Researcher: A loop phenylalanine, touched by both antibody chains, stands out in this site on a bacterial DUF3781 domain-containing protein.

The target sequence is: MISGIAENICYTDLVYGRVNKKLKLDSSNQEIEKMVIDILNNPHSKVVKTGKNFYVSDSDRRVRLTVNSFNYRLITADRI

The starting antibody Fv is: VH: QVQLQESGPGLVKPSETLSLTCTVSGFPVGKYDNHWVRQAPGKGLEWLGVITFVGDTYYNTPFTSRLTISVDTSKNQFSLKLSSVTAADTAVYYCARLKGGALQHWGQGTLVTVSS VL: EIVLTQSPDFQSVTPKEKVTITCRASQSVYNLLHWYQQKPDQSPKLLIKHATTLQSGIPSRFSGSGSGTDFTLTINSLEAEDAATYYCQQTDSSPWTFGQGTKLEIK

This is the structural model for those sequences.
């Protein structure tokens, strides 16, 4: 399941600021994209599809990604 | 090397079911989102629908009652069935695979004519 | 449904000139807007994804710009092989929609 998300993950201009704010980071766009890919490639990450979204939880990094299941855009990230 | 190839009858009678198969190679069909797009002669591209890698289907609104997209992982194929066809369904039908958020790989297309 | 309106529908163009094709979305699609080229009797070919990302193997004379509702495909110095129909497509919302197409011909 997660490999299909990693194949298609994409980003809108506003999501980088949202991720920095939500996770209390000051990361570049490239650093955020790397973190997202690292979460998606972590074999410990768990994915649940609820409604229109994939929720990908990485307990090692304590981050949950919200990804639209139709267009694969990153919607947000939350600390867990 | 990724390849997609449409196959099926080129002629379908009105009111019958149009049935096409896309045979894919170079990737497992079940691990990617697979789309159908059509183009009536002299007209633009029209998205029909998708079967996603998790098995969800989404269909364009005019087709929700007539369209079925399915996958057969044992044959590495995905298929389209469009019921109750009319002359308005005459088109070139393309299968396509999503990669990186856009339709990166396309079949060569197959013309289906709906005629008595 | 998101309607994509391209302009112009048709343009006859001299080689080496700059060509601009626009695509306007009926609501914001953010950067989830893509450009395809289709030559006669061929399948569409992805040129640009996510408004600005040029695809591998596509000549650098092609570029894309815009976000939200207004998008532009630019061919900086037109070549004869660029005679084709160009489509924009949005992937923000179901159903996915294409623009009506812009046909370019060489004078």
């Amino acid at each position: 399941m997660i490999s299909g998300i990693a194949e298609n993950i994409c980003y809108t201009d506003l999501v980088y600021g949202r991720v920095n704010k939500k996770l209390k980071l000051d990361s570049s766009n490239q650093e955020i994209e790397k973190m997202v890919i690292d979460i998606l490639n972590n074999p410990h990450s768990k994915v649940v599809k609820t409604g229109k979204n994939f929720y990908v939880s990485d307990s090692d990094r304590r981050v949950r990604l919200t990804v639209n299941s139709f267009n694969y855009r990153l919607i947000t990230a939350d600390r867990i | 090397q990724v390849q997609l190839q449409e196959s099926g009858p080129g002629l379908v009678k009105p009111s019958e079911t149009l049935s096409l198969t896309c045979t894919v190679s170079g990737f497992p069909v079940g691990k990617y989102d697979n789309h159908w797009v059509r183009q009536a002669p002299g007209k633009g591209l029209e998205w029909l629908g998708v079967i996603t890698f998790v098995g969800d289907t989404y269909y364009n609104t005019p087709f929700t009652s007539r369209l079925t997209i399915s996958v057969d992982t044992s044959k590495n194929q995905f298929s389209l069935k469009l019921s109750s066809v009319t002359a308005a369904d005459t088109a070139v039908y393309y299968c396509a695979r999503l990669k990186g958020g856009a339709l990166q790989h396309w079949g060569q297309g197959t013309l289906v004519t709906v005629s008595s | 449904e998101i309607v994509l309106t391209q302009s112009p529908d048709f343009q006859s163009v001299t080689p080496k000139e700059k060509v601009t094709i626009t695509c306007r979305a009926s609501q914001s699609v953010y950067n989830l807007l893509h450009w395809y080229q289709q030559k006669p009797d061929q399948s569409p070919k992805l040129l640009i994804k996510h408004a600005t990302t040029l695809q591998s193997g596509i000549p650098s004379r092609f570029s894309g710009s815009g976000s939200g509702t207004d998008f532009t495909l630019t061919i900086n110095s037109l070549e004869a092989e660029d005679a084709a129909t160009y489509y924009c497509q949005q992937t923000d919302s179901s159903p996915w929609t294409f623009g009506q197409g812009t046909k370019l011909e060489i004078k």

Modeller: That residue is Phe70. All structures and effects on binding here are model predictions, with nothing measured. Antibody residues carry a VH or VL label and are numbered sequentially along each chain; unlabelled residues belong to the target.

Researcher: VH Gly101, in CDR-H3, hydrogen-bonds through its backbone to the helical Asn8. What does VH Gly101 to Ala do?

Modeller: The modelled interaction gets stronger, and this variant becomes the baseline on which substitutions are made and judged. Alanine keeps the bond and also rests against Asn8 and Cys10, so its methyl group probably fills a small gap.

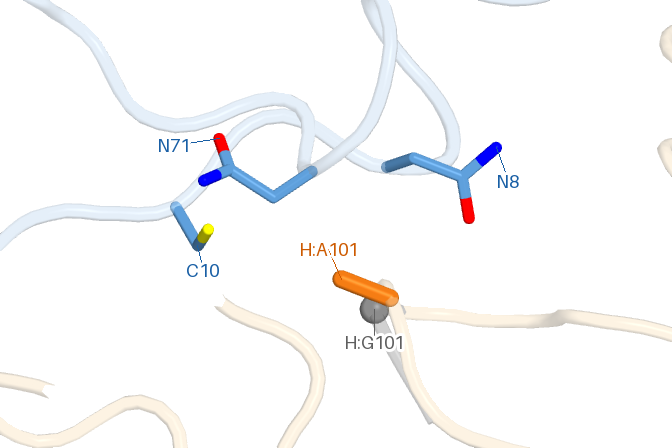
VH Gly101 to Ala beside Asn8, Cys10 and Asn71, with the old side chain gray, the new one orange and target residues blue. Dashes in these pictures mark polar contacts in a single prediction; the text goes by what most predictions agree on, which may be fewer bonds.

Researcher: In CDR-L1, VL Asn31 hydrogen-bonds to the Tyr11 backbone and touches Thr12. How does VL Asn31 to Thr fare?

Modeller: Predicted affinity decreases, so asparagine stays. Threonine only grazes both residues, and its hydroxyl probably cannot reach as far as the amide.

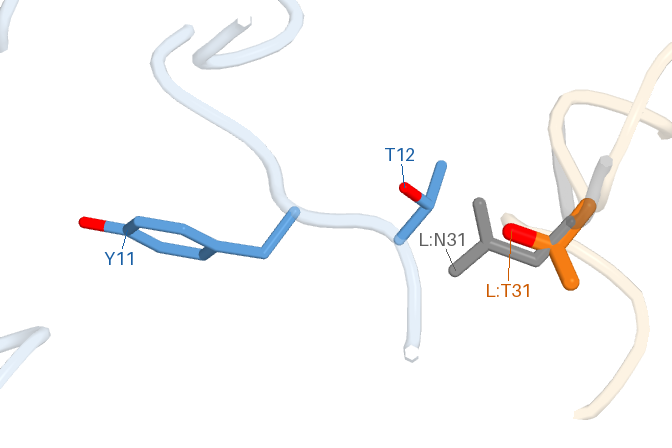
VL Asn31 to Thr near Tyr11 and Thr12.

Researcher: Next door, VL Leu32 lies against Asn71. What about VL Leu32 to Asn?

Modeller: The calculation disfavors it. Asparagine hardly meets Asn71 or Arg73, and VH Ala101 loses its packing against Asn8, among other shifts. A new salt bridge from VL Asp92 to Arg73 apparently cannot repay the looser fit.

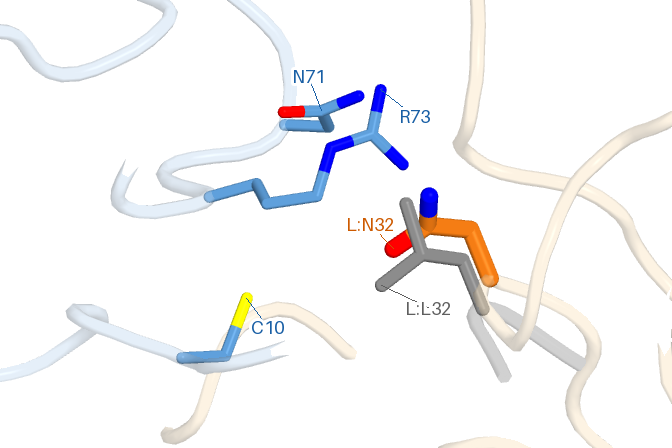
VL Leu32 to Asn with Cys10, Asn71 and Arg73.

Researcher: Suppose VL Leu32 to Thr comes with VH Asp56 to Trp, replacing the CDR-H2 residue that forms a salt bridge with Lys49.

Modeller: The pair is inferior by the score and is dropped. Tryptophan lies against Lys49 and Phe54, and threonine hydrogen-bonds to Arg73, while VH Gly100 loses its backbone bond to Glu7. Giving up the charge pair or the leucine may be responsible, but their effects cannot be separated.

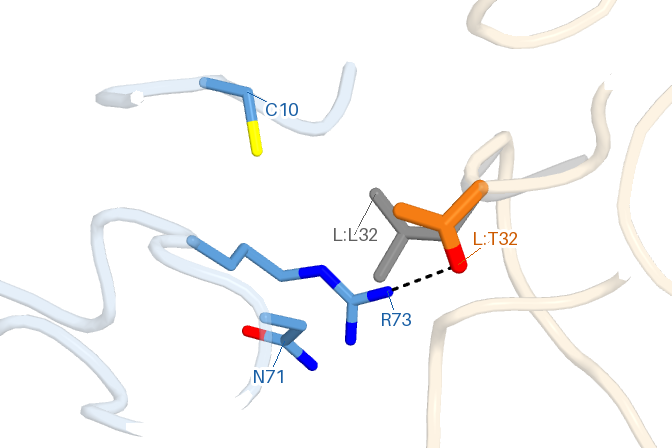
VL Leu32 to Thr with Cys10, Asn71 and Arg73.

Researcher: VL Ser93, in CDR-L3, only brushes Phe70. What happens with VL Ser93 to Trp?

Modeller: It is predicted to be deleterious. The large ring still scarcely reaches Phe70, and VL Asn31 loses contact with Thr12. The bulk seems to disturb nearby contacts without adding any.

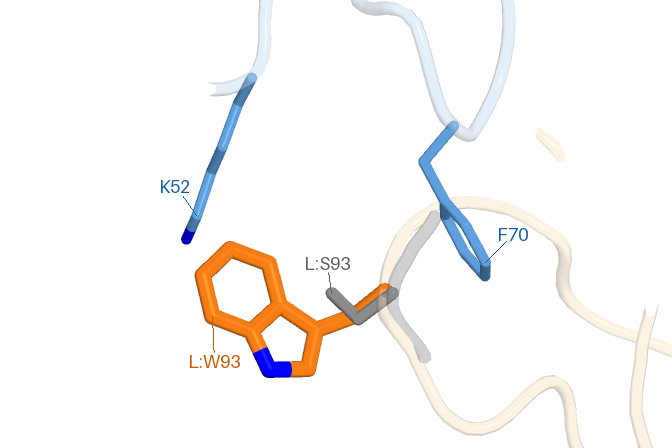
VL Ser93 to Trp near Lys52 and Phe70.

Researcher: VH Leu98 sits against Asn8 and Tyr72, while VL Thr91 skims Phe70 and Asn71. How about VH Leu98 to Ile with VL Thr91 to Arg?

Modeller: The modelled interaction gets weaker, so neither is kept. Arginine bonds to the Asn71 backbone, but isoleucine largely withdraws from Asn8 and Tyr72, and hydrogen bonds to the Glu7 and Tyr11 backbones disappear. Either the altered branching or the long arginine could be upsetting the fit.

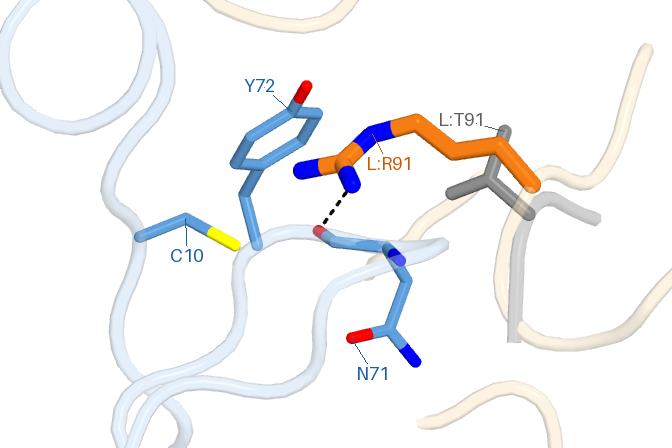
VL Thr91 to Arg with Cys10, Asn71 and Tyr72.

Researcher: VL Tyr30 touches Thr12, as does VL Asn31 alongside its Tyr11 bond. What comes of VL Tyr30 to His plus VL Asn31 to Tyr?

Modeller: Predicted affinity decreases sharply. Histidine bonds to Arg73, and the new tyrosine keeps the backbone bond while contacting Tyr11 and Thr12. However, VL His50 leaves Cys10, and packing is lost at Met1 and Asn8. The larger residue might shift the antibody, though the contacts do not explain so large a drop.

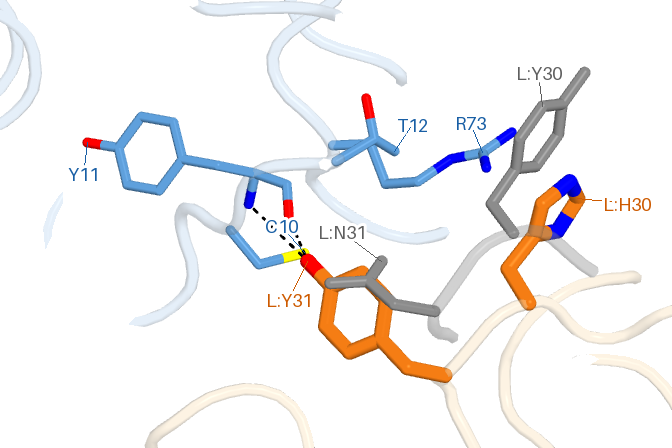
VL Tyr30 to His and VL Asn31 to Tyr with Cys10, Tyr11, Thr12 and Arg73.

Researcher: Back at the leucine against Asn71, what does VL Leu32 to Tyr give?

Modeller: A variant the calculation disfavors, so leucine remains. The ring reaches Cys10, Thr12 and Arg73 instead of Asn71. As in the asparagine and threonine variants, VH Ala101 stops packing against Asn8, suggesting that leucine helps seat the neighboring loop.

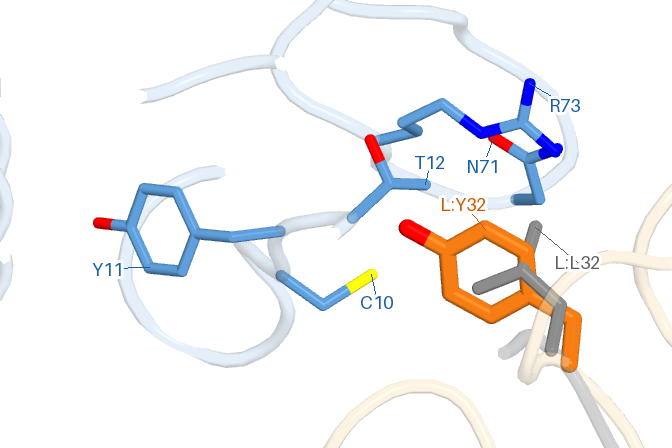
VL Leu32 to Tyr among Cys10, Tyr11, Thr12, Asn71 and Arg73.

Researcher: And VL Ser93 to Tyr, at the serine on the fringe of Phe70?

Modeller: By the score it is inferior to the baseline. Tyrosine makes only glancing contact, and although VH Trp47 now meets Phe70, VL Asn31 again loses Thr12. Both aromatics seem poorly placed here to reach the target.

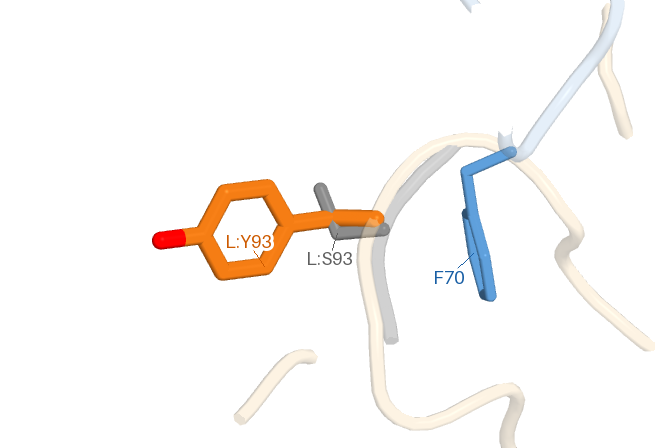
VL Ser93 to Tyr beside Phe70.

Researcher: VL Ser94 rests directly against Phe70. What is the effect of VL Ser94 to Thr?

Modeller: It is predicted to be beneficial and joins the baseline. Threonine stays against Phe70, and the VL Thr91 backbone gains a bond to Asn71. The added methyl may suit the phenyl ring, but the picture is mixed: VH Leu98 loses Asn8, VH Gly100 its Glu7 bond, and VL Leu32 its Asn71 contact.

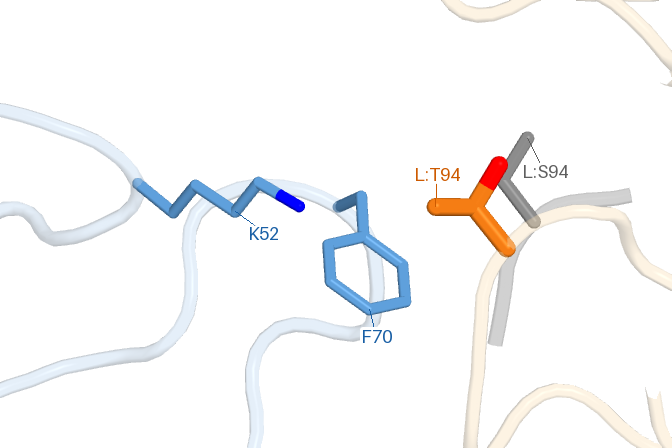
VL Ser94 to Thr near Lys52 and Phe70.

Researcher: What about VL Tyr30 to Ser, replacing the ring that touches Thr12?

Modeller: The prediction is neutral, and tyrosine is retained. Serine also touches Thr12, so the ring appears dispensable for that contact.

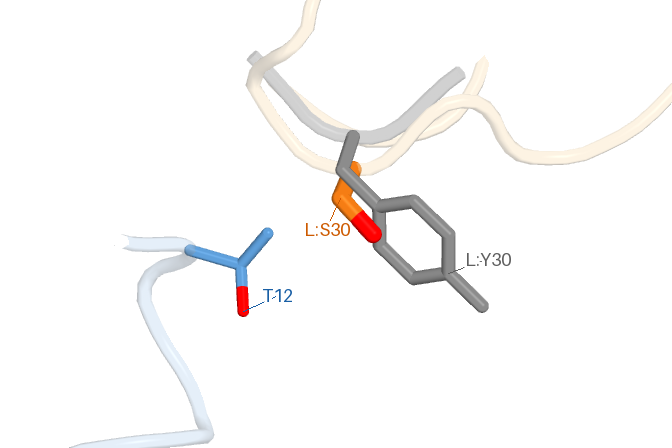
VL Tyr30 to Ser beside Thr12.

Researcher: VH Lys99, initially salt-bridged to Glu7, now simply lies against it, and VL Trp96 contacts Phe70. How do VH Lys99 to Tyr and VL Trp96 to Met fare together?

Modeller: Predicted affinity increases, and both enter the baseline. Tyrosine lies along Glu7 and hydrogen-bonds to it, while methionine keeps the Phe70 contact. VL Leu32 regains Asn71 and VL Tyr30 reaches Arg73, though the VL Thr91 bond goes. The gain could reflect tyrosine's hold on Glu7, methionine's flexibility, or both.

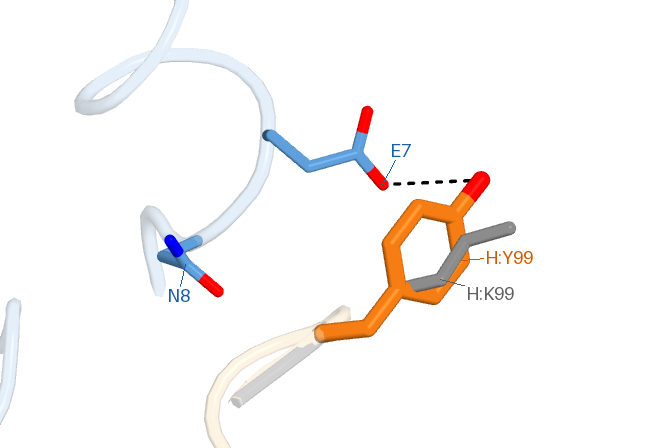
VH Lys99 to Tyr with Glu7 and Asn8.

Researcher: VH Ala101 has its backbone bond to Asn8 and touches Asn8 and Cys10. What does VH Ala101 to Asn change?

Modeller: The modelled interaction is about as strong, so alanine stays. Asparagine preserves those contacts and adds a bond to the Asn8 backbone, but VH Tyr99 loses its Glu7 bond and VH Gly100 switches from Asn8 to Glu7. Gains and losses plausibly cancel.

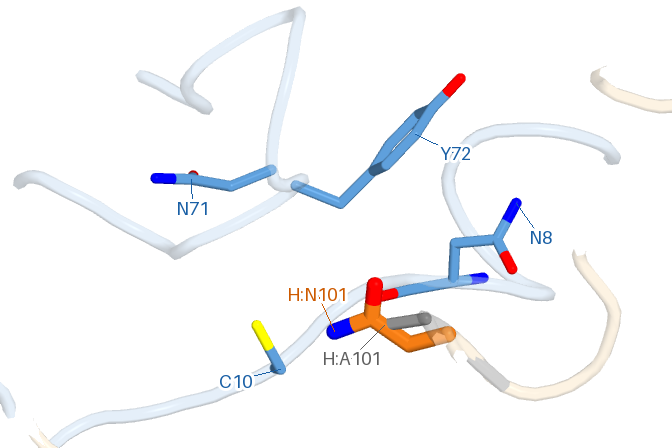
VH Ala101 to Asn among Asn8, Cys10, Asn71 and Tyr72.

Researcher: In CDR-H1, VH Asp33 touches Tyr72 and hydrogen-bonds to it. What about VH Asp33 to Ile?

Modeller: The calculation strongly disfavors it. Isoleucine contacts Phe70 and Tyr72, but its side chain cannot hydrogen-bond. VH Tyr99 and VH Ala101 also lose their bonds to the helix, although VH Tyr32 gains one to Glu7. The Tyr72 hydroxyl probably needs a polar partner more than extra nonpolar contact.

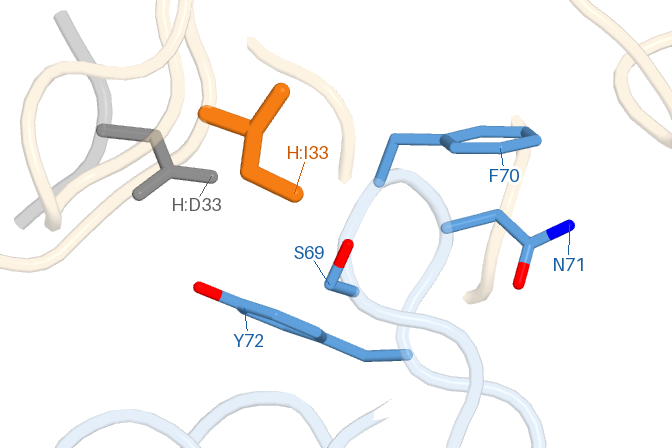
VH Asp33 to Ile with Ser69, Phe70, Asn71 and Tyr72.

Researcher: VH Lys31 lies just within reach of Gly4. How does VH Lys31 to Leu compare?

Modeller: It is predicted to be deleterious and is not kept. Leucine's contact with Gly4 is equally marginal, and VH Phe53 gains Ile5, so the contacts leave the result unexplained.

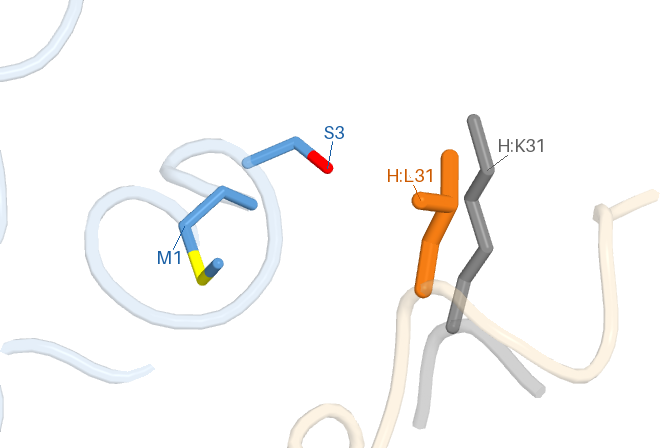
VH Lys31 to Leu near Met1 and Ser3.

Researcher: Which design is best overall?

Modeller: The one combining VH Lys99 to Tyr, VH Gly101 to Ala, VL Ser94 to Thr and VL Trp96 to Met. It is far superior to the start by the score, and its interface is predicted with confidence.

Its sequence is: VH: QVQLQESGPGLVKPSETLSLTCTVSGFPVGKYDNHWVRQAPGKGLEWLGVITFVGDTYYNTPFTSRLTISVDTSKNQFSLKLSSVTAADTAVYYCARLYGAALQHWGQGTLVTVSS VL: EIVLTQSPDFQSVTPKEKVTITCRASQSVYNLLHWYQQKPDQSPKLLIKHATTLQSGIPSRFSGSGSGTDFTLTINSLEAEDAATYYCQQTDSTPMTFGQGTKLEIK

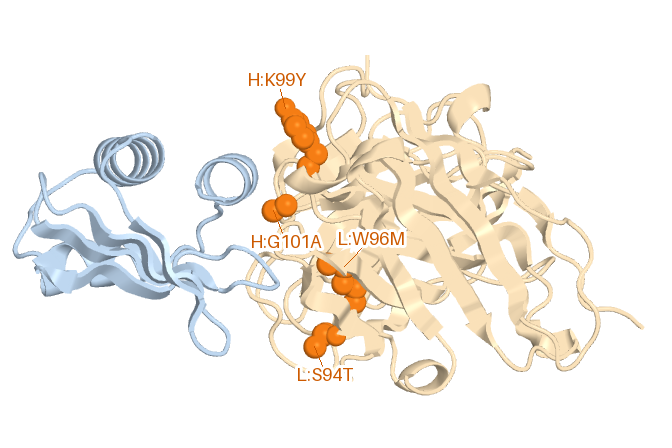
The whole final complex, with the target pale blue, the antibody pale orange and side chains that differ from the start as orange spheres.

Researcher: What does this target want from a binder?

Modeller: The predictions favor a hydrogen-bond acceptor for Tyr72, as in VH Asp33, and close packing around Phe70 from VH Tyr58, VL Thr94 and VL Met96. Along the helix, they favor alanine or asparagine over glycine at VH position 101. VH Tyr99 serves Glu7, though its benefit is seen only together with VL Met96. They also favor keeping the amide of VL Asn31 for the Tyr11 backbone and the nonpolar VL Leu32 beside Asn71, while VL position 30 tolerates serine. VH Phe53 and VH Val54 cover the hydrophobic Met1 and Phe54, and VH Asp56 pairs with Lys49, but no variant isolates their worth.

The calculations argue against aromatics at VL position 93, leucine at VH position 31 and especially isoleucine at VH position 33 or the combination of VL His30 and VL Tyr31. New contacts here often fail to raise predicted affinity when they come at the expense of existing ones.